# Nanobody designs against an HNH endonuclease

Target, an HNH endonuclease: MKQCKTCLDVKPLSEFYTNGKQPSGKQKFKPSCMICEENDRRSFVEEKRRILSEMFGDSCSVCGYDRCSAALEFHHVDPSVKEIKPSSLINNFSSIERMLAEVDKCILVCANCHREIHACVV

Starting nanobody, numbered sequentially like the target: QVQLVESGGGLVQPGGSLRLSCAASGIDFIEYSAGWYRQAPGKQRELVARSYLNGFIYYADSVKGRFTISRDNDKSTVYLQMNSLKPEDTAVYYCNIGGSGYSYGPAFDSWGQGTQVTVSS

A model of the two together, with the target as the first chain:
């Protein structure tokens, strides 16, 4: 049994992610339970998405498409300076600074415009 | 050739103010975002504030409400007004101009040489 640092509930160790081992070889567990960890991740991802919406808006910068946000993608204007896909920095605990540094290299486009850019740009 | 010239650093007492300037030449300044970073001894460089072309401004939590970034496109200059300075703000401050803007021009990432800010009683 372990008390979750976030919700303060006492829970079985099976409700905590592992976090390495102590020098004694005893298993370490994260201080917050899995539910609280996932809620914290979700809240952080929501904050990142609010920042991105504020920065880029919610429509394709090429054609204005805005019917479904899931169809919008980041396109690196200069592919030679791409370090990572922006989606790899959004849905996790990656820092806001790292996310902003990568998306600063991008425009927001719909999937159709994105495919046209890649197919028609020589 | 891109050149960034920072100025405005110095020694100041806690609670004081400084205004940093970064004048850019050799680029079309209005096409790029611009920002300020700092590096304290033994620490990694960190983003302090950045002004994006669409009007979005980011501030690190440690400086919110105390620092204000602005830009003057006619002078190709980005500013950082630093108020209520604390000893923890002591660092070399670097100007960065880059990103890809709205044009199809090449992205780039250019840094100034840095200006020392020291906050000491």
């Amino acid at each position: 049994m372990k008390q979750c640092k976030t919700c303060l509930d006492v829970k079985p160790l099976s409700e905590f992610y592992t976090n390495g081992k102590q020098p004694s070889g005893k298993q370490k567990f994260k201080p917050s339970c899995m539910i609280c960890e996932e809620n914290d991740r979700r809240s952080f991802v929501e904050e990142k998405r609010r920042i991105l919406s504020e920065m880029f808006g919610d429509s394709c910068s090429v054609c204005g498409y805005d019917r479904c946000s899931a169809a919008l993608e980041f396109h690196h204007v200069d592919p030679s300076v791409k370090e990572i896909k922006p989606s790899s920095l959004i849905n996790n605990f990656s820092s806001i600074e790292r996310m902003l540094a990568e998306v600063d290299k991008c425009i927001l486009v719909c999937a159709n415009c994105h495919r046209e850019i890649h197919a028609c740009v020589v | 050739q891109v050149q960034l010239v920072e100025s405005g650093g110095g020694l100041v007492q806690p609670g004081g103010s400084l205004r940093l300037s970064c004048a850019a030449s050799g680029i079309d300044f209005i096409e790029y975002s611009a920002g300020w970073y700092r590096q304290a001894p033994g620490k990694q460089r960190e983003l302090v504030a950045r002004s994006y072309l669409n009007g979005f401004i980011y501030y690190a939590d440690s400086v919110k409400g105390r620092f204000t970034i602005s830009r003057d496109n006619d002078k190709s200059t980005v500013y950082l007004q630093m108020n209520s300075l604390k000893p923890e703000d002591t660092a070399v401050y670097y100007c960065n101009i880059g990103g890809s803007g709205y044009s199809y021009g090449p992205a780039f990432d250019s840094w100034g040489q840095g200006t020392q800010v020291t906050v000491s009683s």

All structures and outcomes here are computed predictions, and none comes from a laboratory measurement.

## 1. G99D

The bottom line on G99D is poorer predicted binding. In the parent sequence, CDR3 residue G99 only grazes the target's D104, and with aspartate the model finds no reliable binding pose. A likely reason is that the replacement adds both bulk and negative charge beside an acidic target residue.

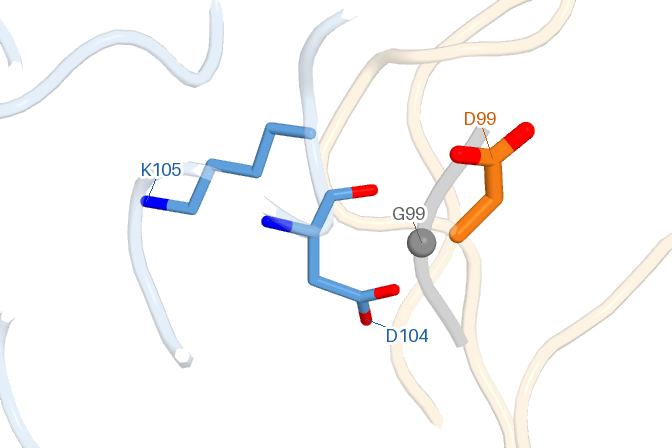
G99D laid onto the parent's pose near target D104 and K105, with the old side chain gray, the new one orange and target residues blue. Here and below, any dashes link polar atoms that lie close in one sampled model; the discussion ignores those that don't recur across predictions.

## 2. S100W

Swapped into the parent sequence, S100W impairs modelled binding. The binder's S100, in CDR3, sits lightly against target V77, D104, K105 and C106. The tryptophan design has no dependable pose, which suggests that the space among these residues cannot take a large ring.

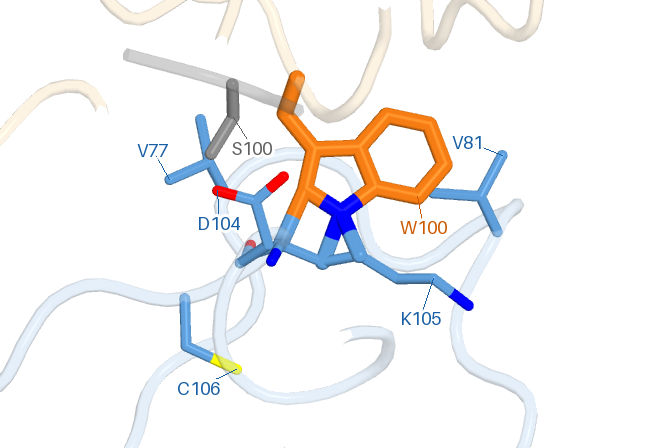
S100W with target V77, V81, D104, K105 and C106.

## 3. Y52L

Y52L is predicted to make the binder less sticky toward the target. The CDR2 tyrosine rests against target M55 and D104, whereas the leucine design cannot be placed with confidence. Leucine keeps the hydrophobic character, so the tyrosine's reach, flat ring or hydroxyl probably matters.

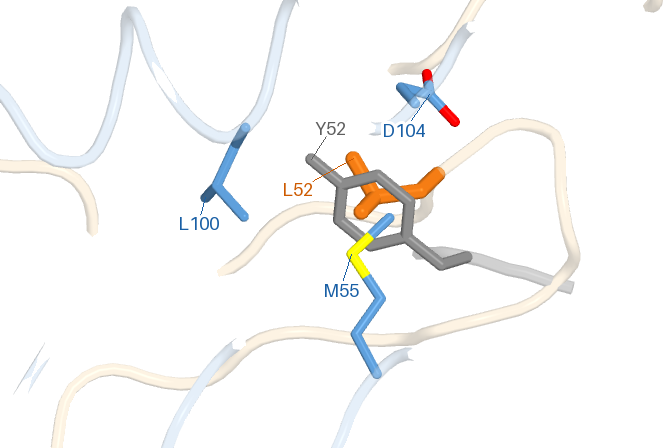
Y52L with target M55, L100 and D104.

## 4. A107Y

I'd call A107Y a winner for predicted binding. The small CDR3 alanine only brushes target D78 and V81, while tyrosine lies against V81 and K105. Its ring plausibly fills open space between the valine and the hydrocarbon stretch of the lysine. This design becomes the parent sequence.

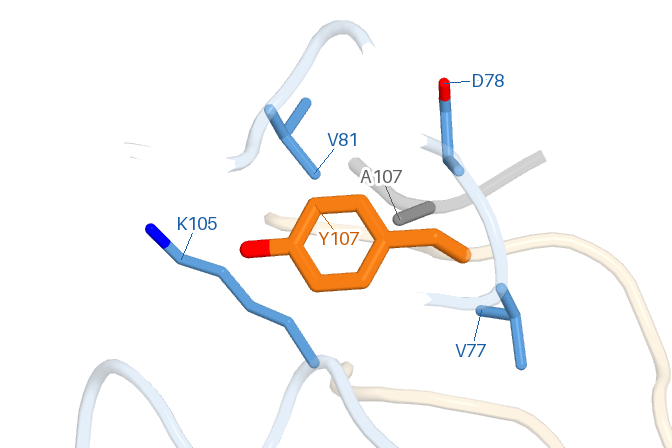
A107Y with target V77, D78, V81 and K105.

## 5. S100W with Y107 in place

The S100W variant of the new parent sequence is expected to be far less able to bind. The binder's S100 now makes a backbone-to-backbone hydrogen bond with target D104, and tryptophan again leaves no credible pose. With the main chains this close, a bulky side chain probably has nowhere to go.

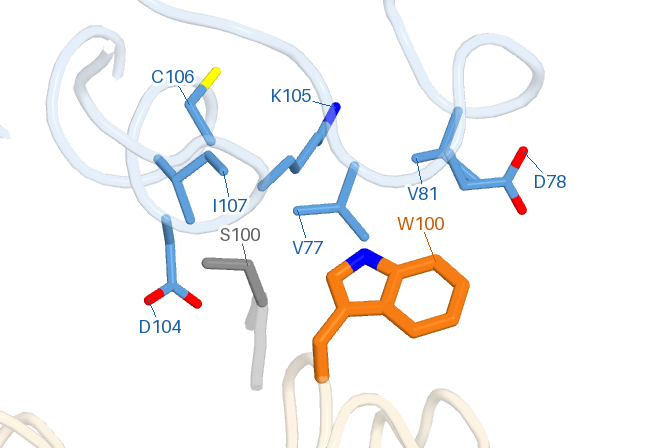
S100W with target V77, D78, V81 and D104 through I107.

## 6. S33D+R50K

For S33D+R50K, the prediction is much poorer binding. In the parent sequence, target D104 accepts a hydrogen bond from S33 in CDR1 and forms a salt bridge with R50 in CDR2. The variant does not settle into a convincing pose. Aspartate could repel D104, and lysine keeps arginine's charge without its broad hydrogen-bonding group, but the two effects cannot be separated.

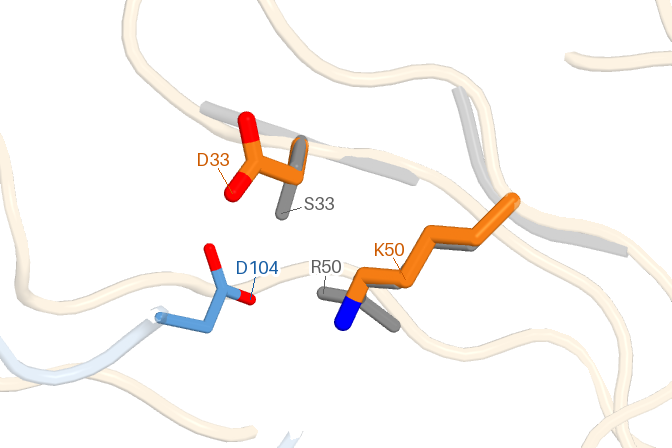
S33D+R50K laid onto the parent's pose beside target D104.

## 7. R50K+Y52A

Introduced together, R50K+Y52A sharply impair computed binding. The parent sequence has R50 paired with target D104 and Y52 lying across target M55, L100 and D104, but the variant yields no trustworthy pose. Design 3 suggests that losing the tyrosine could be harmful by itself, so the cost of R50K alone is unknown.

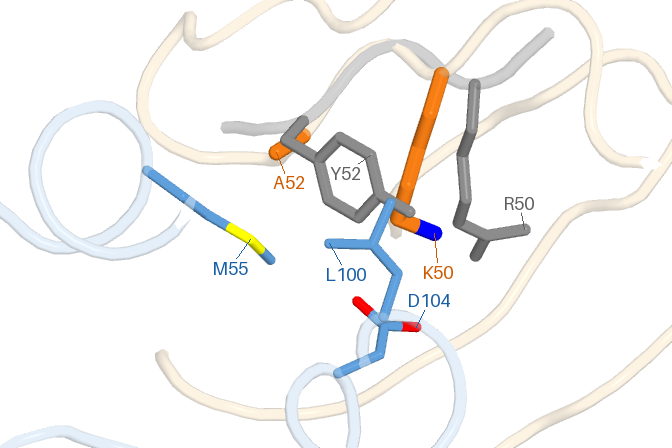
R50K+Y52A with target M55, L100 and D104.

## 8. Y104M

Y104M leaves the modelled binder about as sticky as before. The binder's Y104, in CDR3, hydrogen-bonds to the backbone of target S61 and leans on target I107. Methionine gives up that bond, keeps I107 and reaches target V62, while the binder's Y52 loses contact with target D104. The gains and losses may roughly cancel, and the parent sequence keeps its tyrosine.

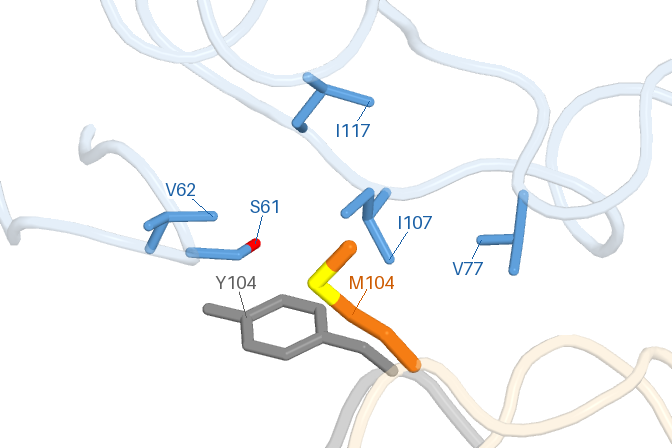
Y104M with target S61, V62, V77, I107 and I117.

## 9. S100A

S100A counts as a gain for predicted binding. Alanine preserves the backbone hydrogen bond to target D104 and nestles against target V77, K105 and C106, although the binder's N54 loses a hydrogen bond to the backbone of target E54. Taken with the tryptophan results, this suggests a tight recess that suits a methyl group better than a hydroxyl or a ring. The replacement is carried forward.

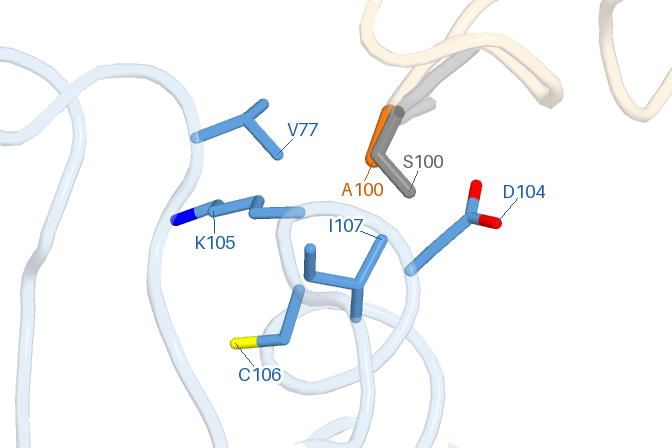
S100A with target V77 and D104 through I107.

## 10. N54R

The N54R variant is expected to be better able to bind the target. In CDR2, asparagine touches target M55 and hydrogen-bonds to its backbone. Arginine lies along both M55 and the target's F56, and bonds to the backbone of the latter. Its length probably lets it cover more surface while reaching exposed carbonyls at the end of this helix. R54 joins the parent sequence.

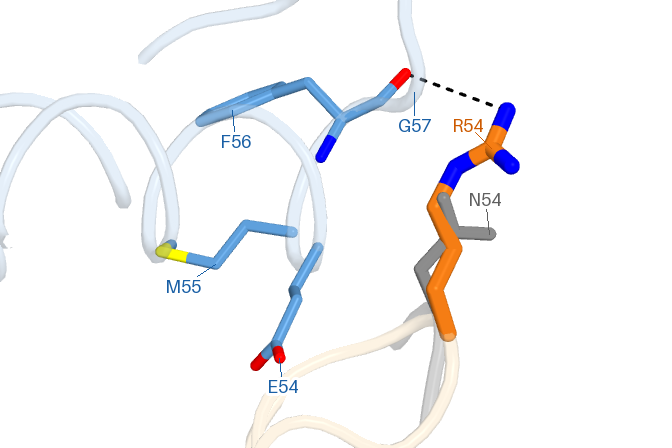
N54R with target E54, M55, F56 and G57.

## 11. R54N+A100G

The verdict on R54N+A100G is far poorer predicted binding. Asparagine falls back to target M55 alone, giving up the target's F56. Glycine keeps the backbone bond to target D104 but loses alanine's packing against V77, K105 and C106. Reversing design 10 presumably accounts for part of the drop, and the missing methyl may add to it.

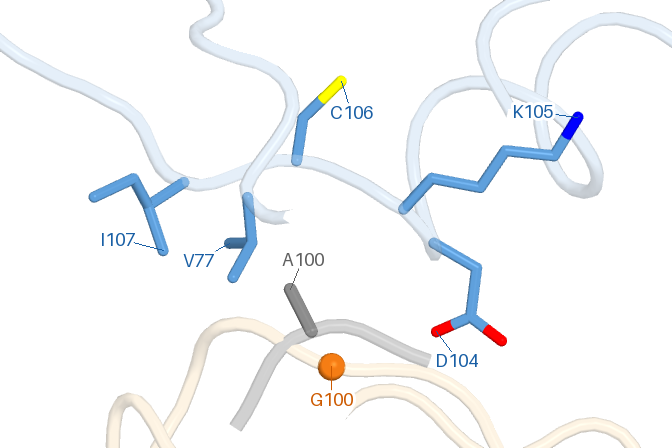
The A100G replacement with target V77 and D104 through I107.

## 12. E31L

Placed in the parent sequence, E31L does not appreciably alter computed binding. Neither glutamate nor leucine at this CDR1 position makes lasting contact with the target, which probably explains why so different a side chain matters so little. E31 stays.

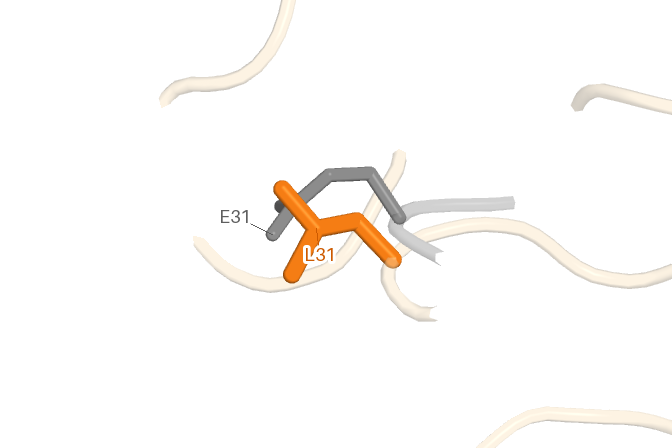
E31L, with no target residue close enough to be drawn.

## 13. L53I+F56V

L53I+F56V makes the binder no more or less sticky in the prediction. At CDR2 position 53, either side chain merely skims target M55. The binder's F56 covers target I51, E54, M55 and L100, of which valine retains only E54 and M55. Elsewhere, the binder's Y58 gains target E97 and its R54 stops packing against the target's F56. The contacts do not fully explain why the smaller footprint is tolerated. Neither replacement is kept.

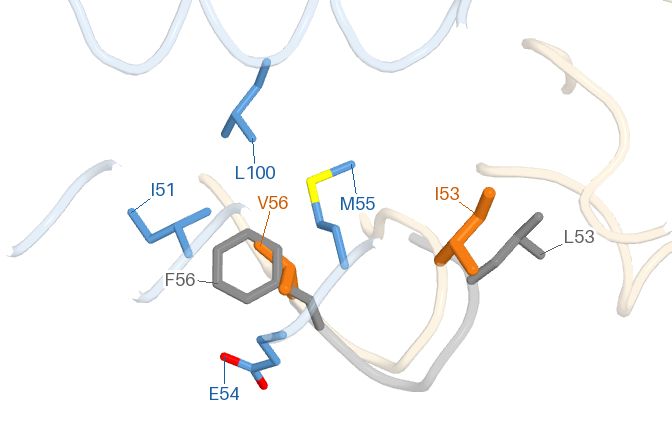
L53I+F56V with target I51, E54, M55 and L100.

## 14. Y107F

I'd call Y107F neutral for predicted binding. Phenylalanine rests on target D78, V81 and K105, just as tyrosine does in the parent sequence. The benefit in design 4 therefore seems to come from the ring, with little help from the hydroxyl. Y107 is retained.

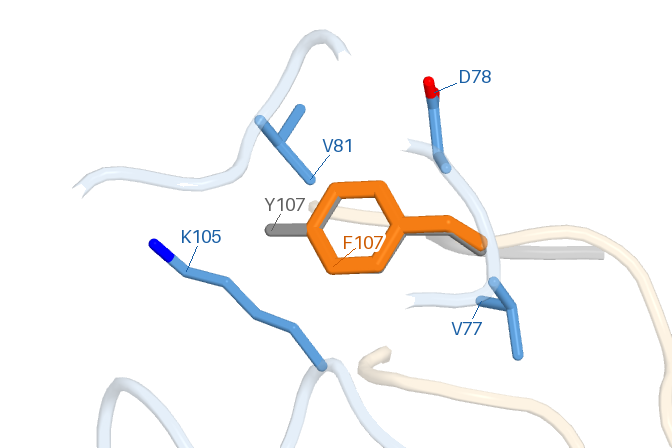
Y107F with target V77, D78, V81 and K105.

## 15. A100G+G105T

The A100G+G105T variant is predicted to be less able to bind. Glycine at 100 again holds the backbone bond to target D104 while losing the packing against V77, K105 and C106. Threonine at CDR3 position 105 loses glycine's faint touch on target V77, and the binder's Y107 slips off target D78. The missing methyl or an altered loop shape could be responsible, as neither replacement is tested alone.

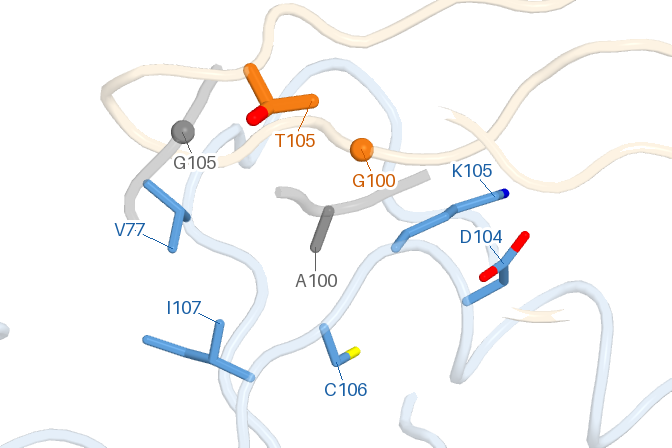
A100G+G105T with target V77 and D104 through I107.

## 16. S103G+F108I

The bottom line on S103G+F108I is improved predicted binding. Neither CDR3 position has a persistent target contact in the parent sequence. Afterward, G103 just reaches target I107, while I108 still makes none. The binder's Y58 picks up target E97, and its Y104 lets go of target I107. These shifts do not clearly explain the gain, which may reflect loop shape and cannot be assigned to either replacement. Both are carried forward.

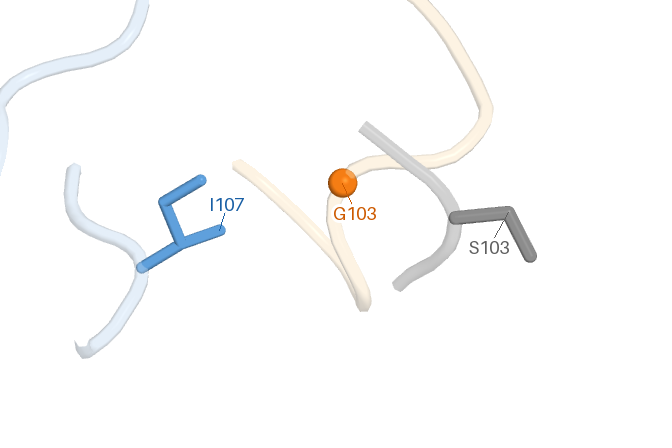
The S103G replacement with target I107.

## The resulting nanobody

Design 16 is the best overall. It carries N54R+S100A+S103G+A107Y+F108I, has a confidently modelled interface, and is predicted to bind far better than the starting nanobody.

Final sequence: QVQLVESGGGLVQPGGSLRLSCAASGIDFIEYSAGWYRQAPGKQRELVARSYLRGFIYYADSVKGRFTISRDNDKSTVYLQMNSLKPEDTAVYYCNIGGAGYGYGPYIDSWGQGTQVTVSS

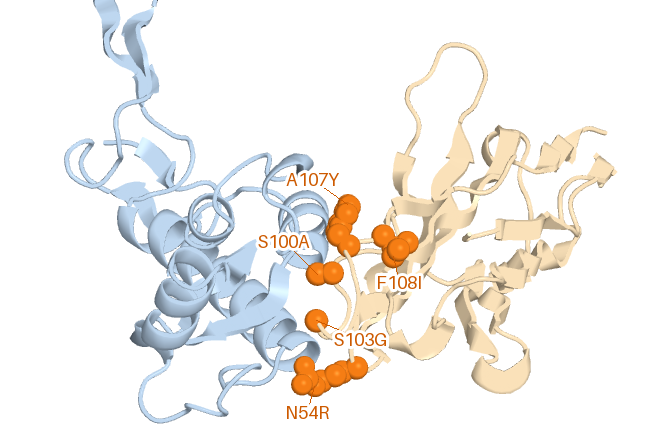
The final complex, with the target pale blue, the binder pale orange and side chains that differ from the start shown as orange spheres.

## What this target wants

The predictions favor a binder built around the target's D104. The binder's S33 hydrogen-bonds to it, R50 forms a salt bridge, Y52 rests against it and A100 bonds to it through the backbone. Serine and arginine are the cautious choices at 33 and 50, though neither is replaced on its own.

On the target's helices, the models favor tyrosine at binder position 52, over target M55 and L100, and arginine at 54, reaching the backbone of target M55 and F56. The binder's F56 covers target I51, E54, M55 and L100, but valine is tolerated there alongside L53I. Its Y58 lies on target I96, E97 and L100, and framework L47 touches E97, though neither binder position is varied.

In CDR3, the predictions favor alanine at 100, against target V77, K105 and C106, and an aromatic ring at 107, against target V77, D78, V81 and K105. G103 and I108 help as a pair, while positions 31 and 104 each tolerate the replacement tried. The predictions argue against added negative charge near target D104, a smaller side chain at binder position 52, and tryptophan or probably glycine at binder position 100.